# A nanobody against a CENP-V/GFA domain-containing protein

A surface that mixes hydrocarbon with amides and charges poses a double problem: a binder must cover the nonpolar parts while offering partners to the polar groups it takes out of water. The site on this CENP-V/GFA domain-containing protein from Gammaproteobacteria is such a surface, with aliphatic residues and arginines on its strands, and prolines and glutamines in the adjoining loops. All structures and binding outcomes here are predictions, with no experimental measurements behind them.

Target sequence: MDTDTRYPLKGSCNCGDIRYEVTAPFVAQIACHCMQCQKHTQSAFSLVGALRAGDFTITAGTPAKWTKTADSGNRIDCYFCARCGNRIYHHNPQQPQLIRLKLGTLEDNRVINPAMHIWTECKQPWYQIPEGVPSYPQQPPAKS

Starting nanobody (VHH): EVQLVESGGGLVQAGGSLRLSCVASGIDFSDFLTAWYRQPPGNERDWVATIHKDRKEYADSVKGRFTVSRDNAKNTLYLQMNSLEPEDTATYYCWDFKYNIWGQGTLVTVSS

Numbering is sequential along each chain and follows no antibody scheme. Each step compares one binder mutation with the parent, the best design so far.

## I101T

Ile101, in the binder's CDR3, rests against target Ala142. Replacing it with threonine is computed to be neutral, and the parent stays. Thr101 makes no lasting contact, and binder Leu33 leaves target Leu98, which suggests that neither contact contributes much.

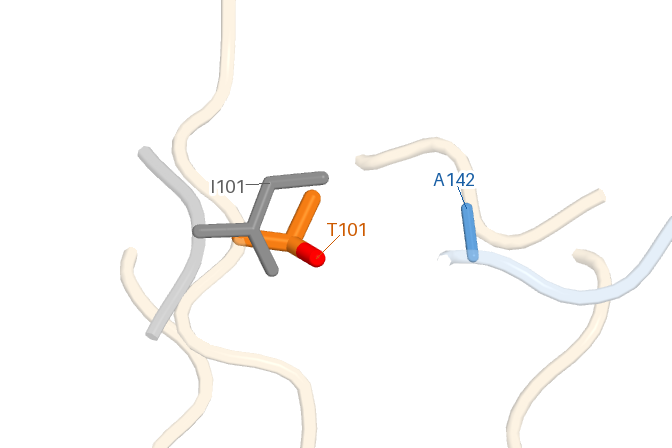
I101T beside target Ala142, with the old side chain gray, the new one orange and the target blue. The close-ups each come from a single predicted structure, whose polar contacts are dashed; the text counts only contacts that most of the models share.

## L33E

Glutamate replaces Leu33 of CDR1, which lies against target Val27 and Leu98. The mutation is computed to be unfavorable. No reliable bound arrangement emerges, but burying a carboxylate among nonpolar groups is a likely cost.

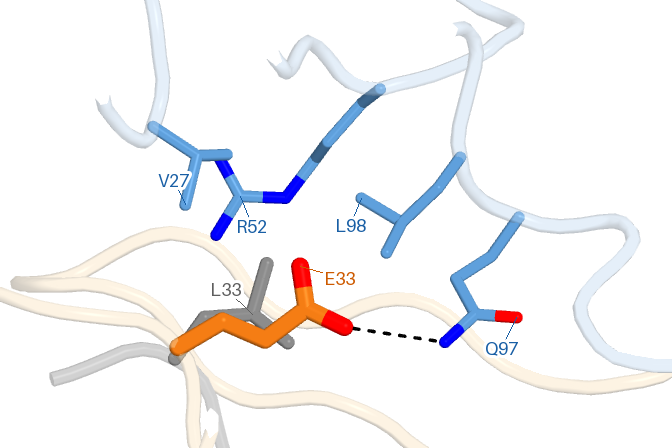
L33E with target Val27, Arg52, Gln97 and Leu98.

## E57D

In CDR2, Glu57 leans on target Arg52; aspartate has the same charge and one methylene fewer. This step is computed to be favorable, and E57D joins the parent. Asp57 forms a salt bridge with Arg52, probably because the shorter chain positions its carboxylate better.

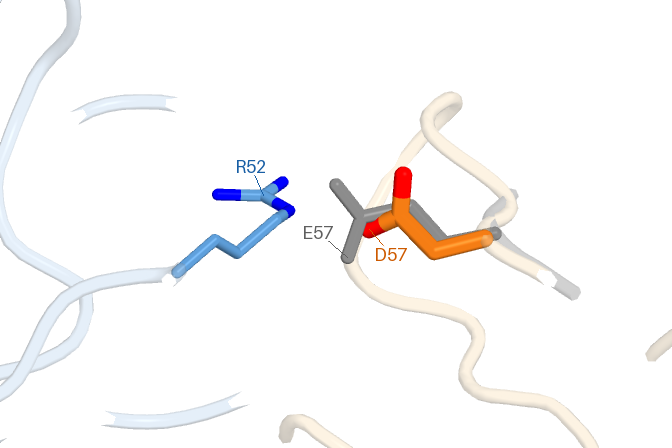
E57D beside target Arg52.

## T50Y

Thr50 of CDR2 hydrogen-bonds to target Gln97. Tyrosine in its place is computed to be strongly unfavorable, and the complex cannot be modelled with confidence. Its hydroxyl lies much farther from the backbone and presumably cannot reproduce the bond.

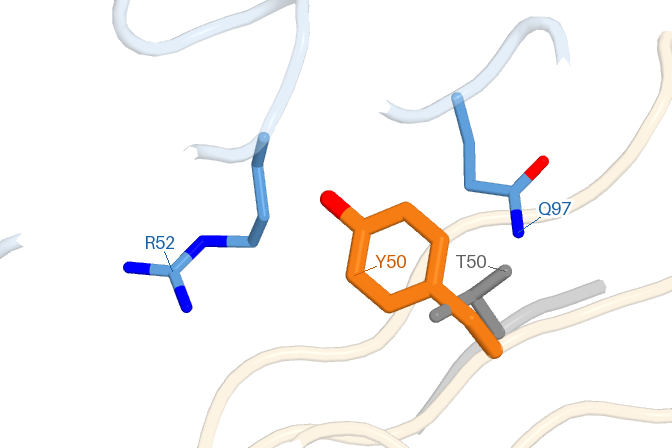
T50Y with target Arg52 and Gln97.

## Y99F

This mutation removes the hydroxyl from Tyr99 of CDR3, which in the current parent touches target Pro141 and Ala142. The computed effect is negligible, so tyrosine stays. Phe99 keeps both contacts, implying that the ring suffices for them, while binder Glu1 gains one with target Lys143.

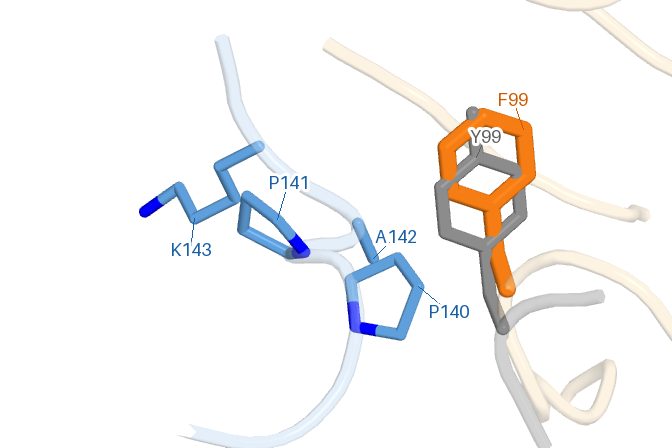
Y99F along target Pro140, Pro141, Ala142 and Lys143.

## G26D

Gly26 of CDR1, which only grazes target Lys143, becomes aspartate. The change is computed to be neutral and is not kept. Asp26 merely brushes target Lys143 and Ser144, apparently too loosely for its charge to matter.

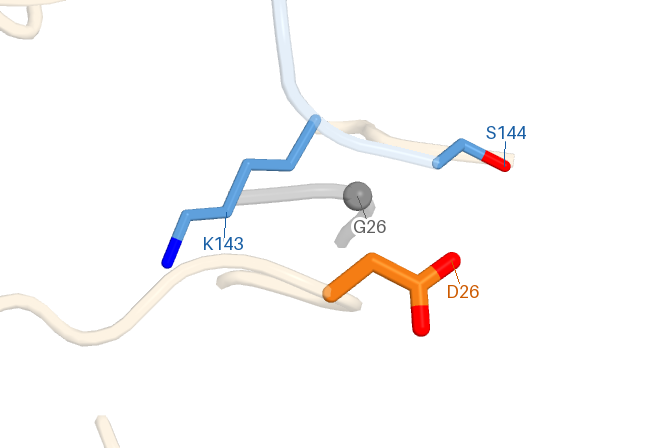
G26D near target Lys143 and Ser144.

## T50V

Valine resembles binder Thr50 in shape, but has a methyl in place of the hydroxyl available for bonding to target Gln97. The exchange is computed to be strongly unfavorable and yields no dependable structure. Since size hardly changes, loss of the hydrogen bond is the likely cause.

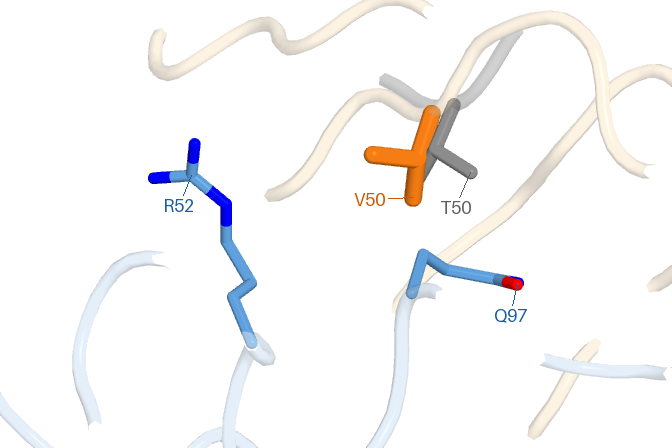
T50V with target Arg52 and Gln97.

## H52K

His52 of CDR2 contacts target Val27 and Arg52, with hydrogen bonds to the latter. Lysine here is computed to be highly unfavorable. The binder shifts, and Lys52 hydrogen-bonds to the Val27 backbone instead. A flexible cation seems a poor substitute for a flat ring beside an arginine.

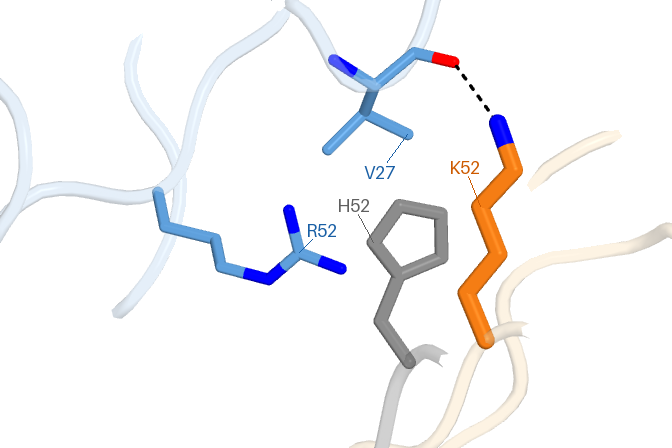
H52K with target Val27 and Arg52.

## W95F

Trp95 of CDR3, which covers target Gln95 and Leu98, is reduced to phenylalanine. The computed result is strongly unfavorable, with no well-defined complex. A single ring may be too small for the space the indole fills.

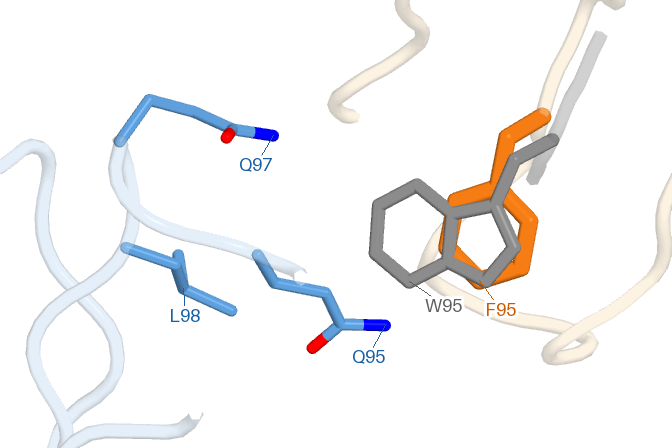
W95F with target Gln95, Gln97 and Leu98.

## A35H

At the end of CDR1, Ala35 sits just within reach of target Gln97. Substituting histidine is computed to be very unfavorable. The binding geometry becomes uncertain, so crowding around Gln97 is only a plausible explanation.

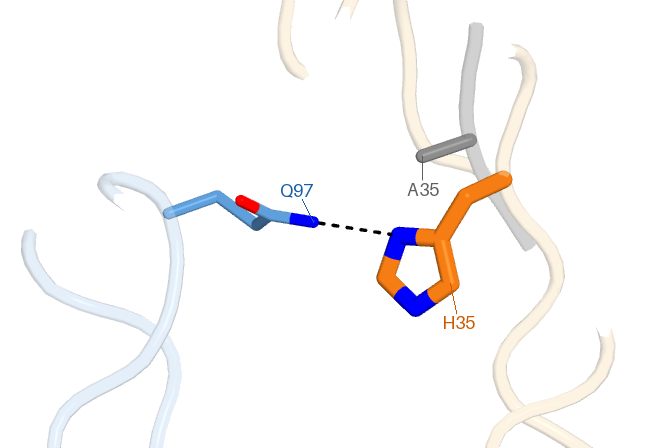
A35H beside target Gln97.

## W95T

Threonine puts a small polar side chain where binder Trp95 meets target Gln95 and Leu98. Like phenylalanine, it is computed to be strongly unfavorable and leaves no trustworthy model. Together the two variants point to a need for the indole's broad surface.

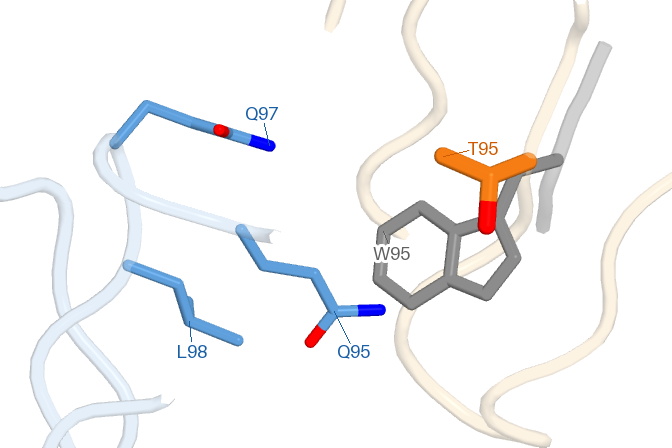
W95T with target Gln95, Gln97 and Leu98.

## H52W

Tryptophan enlarges the ring of binder His52, which touches target Val27 and hydrogen-bonds to target Arg52. The mutation is computed to be favorable and is carried forward. Trp52 gives up the hydrogen bonds but spreads across target Pro25, Phe26, Val27 and Arg52. The wider packing appears to outweigh both that loss and a broken salt bridge between binder Arg55 and target Asp55.

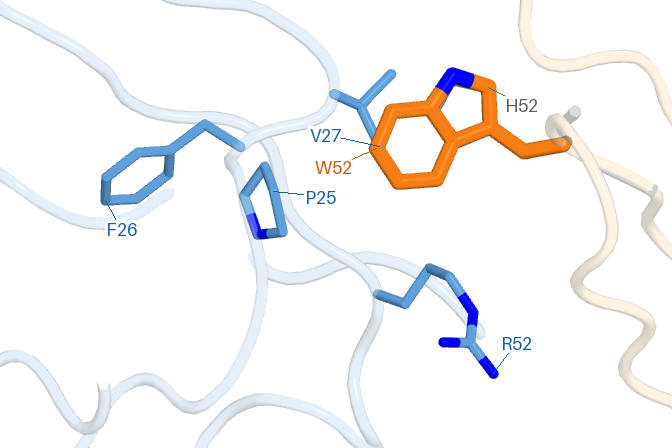
H52W with target Pro25, Phe26, Val27 and Arg52.

## L33W

Binder Leu33, now in contact with target Val27 alone, becomes tryptophan. This is computed to be unfavorable, although Trp33 reaches target Val27, Leu51, Arg52, Gln97 and Leu98, and binder Arg55 regains its salt bridge. Target Gln95 loses binder Trp95 and meets binder Tyr37 instead, so the added bulk may disturb neighboring packing.

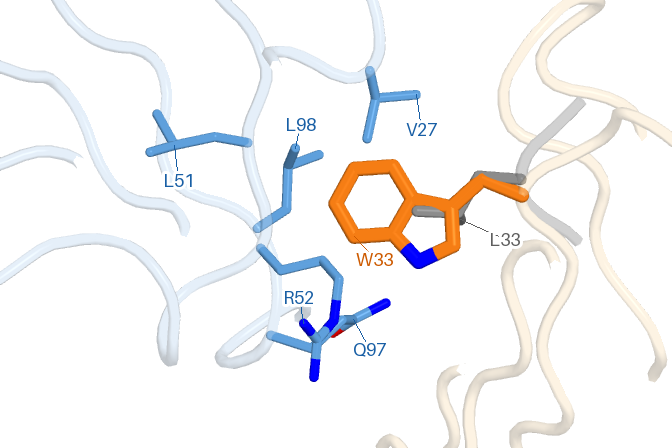
L33W with target Val27, Leu51, Arg52, Gln97 and Leu98.

## W52L

Leucine replaces binder Trp52, which spans target Pro25, Phe26, Val27 and Arg52. The step is computed to be strongly unfavorable. Leu52 retains only the Arg52 contact; elsewhere, binder Arg55 recovers its salt bridge and binder Glu1 leaves target Lys143. Hydrophobicity without a flat ring seems insufficient here.

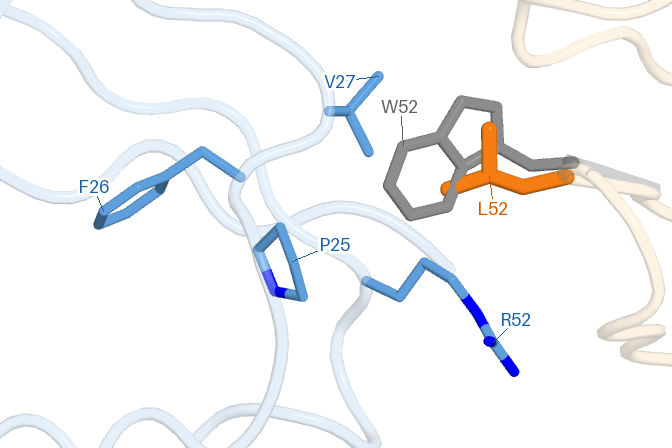
W52L with target Pro25, Phe26, Val27 and Arg52.

## F97L

Phe97 of CDR3 nestles among target Val27, Ala28, Ala50 and Leu98. Changing it to leucine is computed to be unfavorable. Leu97 reaches only Val27, and binder Thr50 loses its packing against target Gln97. The smaller side chain probably leaves this nonpolar patch underfilled.

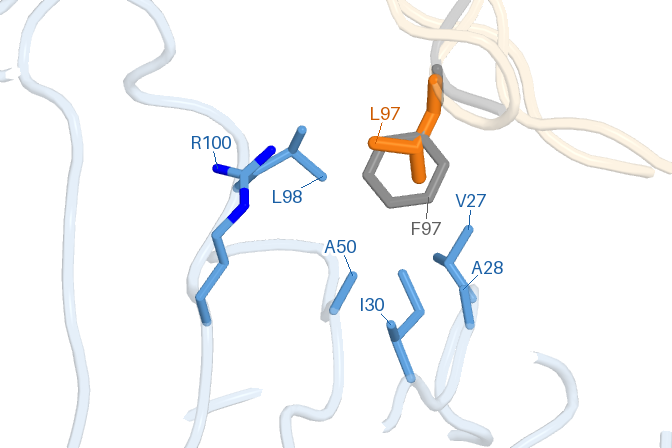
F97L with target Val27, Ala28, Ile30, Ala50, Leu98 and Arg100.

## K98L

Lys98 of CDR3 skims target Tyr136 and Pro140. With leucine there, computed binding is essentially unchanged, and lysine is retained. Leu98 settles against target Met116, a chemically suitable pairing that evidently adds little.

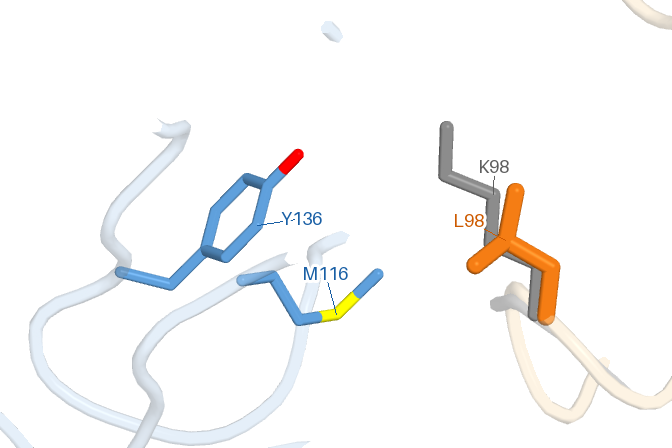
K98L near target Met116 and Tyr136.

## L33F

Phenylalanine takes the place of binder Leu33 next to target Val27. The outcome is computed to be neutral, leaving the parent as it is. Phe33 adds contacts with target Gln97 and Leu98, but packing is lost between binder Thr50 and Gln97 and between binder Tyr99 and target Pro141. Gains and losses may cancel.

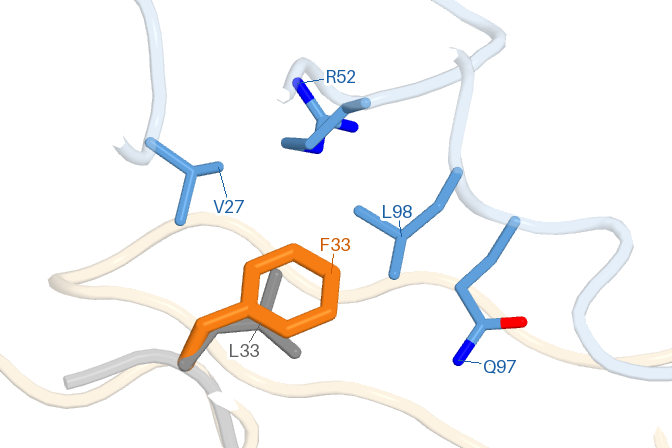
L33F with target Val27, Arg52, Gln97 and Leu98.

## F32A

Phe32 of CDR1, which has no persistent contact with the target, is trimmed to alanine. The mutation is computed to be favorable and enters the parent. Ala32 makes no lasting contact either, and binder Phe97 loses target Ala28, so the contacts do not explain the gain.

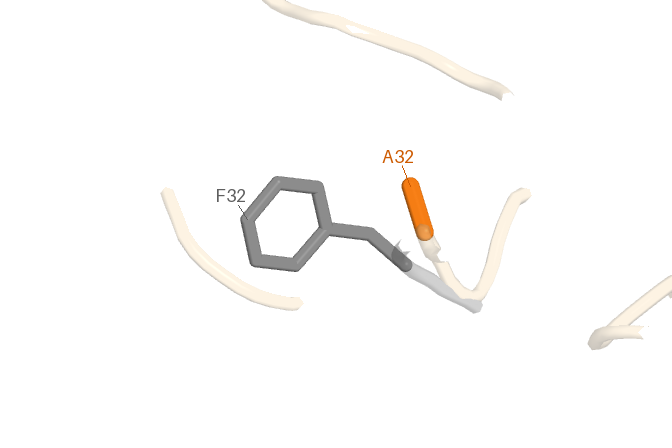
F32A, with no target residue near enough to draw.

## The design with F32A, H52W and E57D

The best design overall combines these three mutations, and its binding is computed to be far more favorable than that of the starting nanobody. Its interface is modelled with confidence.

Final sequence: EVQLVESGGGLVQAGGSLRLSCVASGIDFSDALTAWYRQPPGNERDWVATIWKDRKDYADSVKGRFTVSRDNAKNTLYLQMNSLEPEDTATYYCWDFKYNIWGQGTLVTVSS

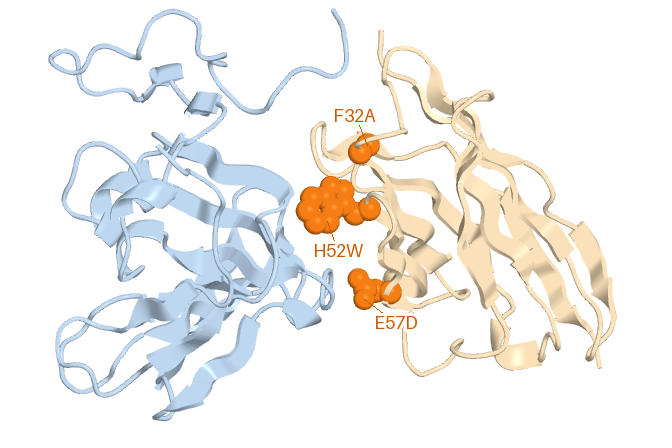
The final complex, with the target pale blue, the binder pale orange and the side chains changed by F32A, H52W and E57D as orange spheres.

## What this target wants from a binder

The predictions favor three aromatic side chains on the binder: Trp52 across target Pro25 to Val27 and Arg52, Trp95 over target Gln95 and Leu98, and Phe97 among target Val27, Ala50 and Leu98. They also favor well-placed polar partners, with Asp57 for target Arg52 and the small hydroxyl-bearing Thr50 for target Gln97. Binder framework residues Tyr37, Glu44 and Trp47 meet the target's Gln94 to Gln97 loop as well, though their contribution is untested.

Elsewhere on the binder, position 33 accepts leucine or phenylalanine, and alanine is preferred to the larger residue compared at both 32 and 35. The changes tried at 26, 98, 99 and 101 matter little. The predictions argue against shrinking the three aromatics, removing or displacing the hydroxyl at 50, and placing lysine at 52 or either glutamate or tryptophan at 33. Added contacts alone do not ensure better predicted binding.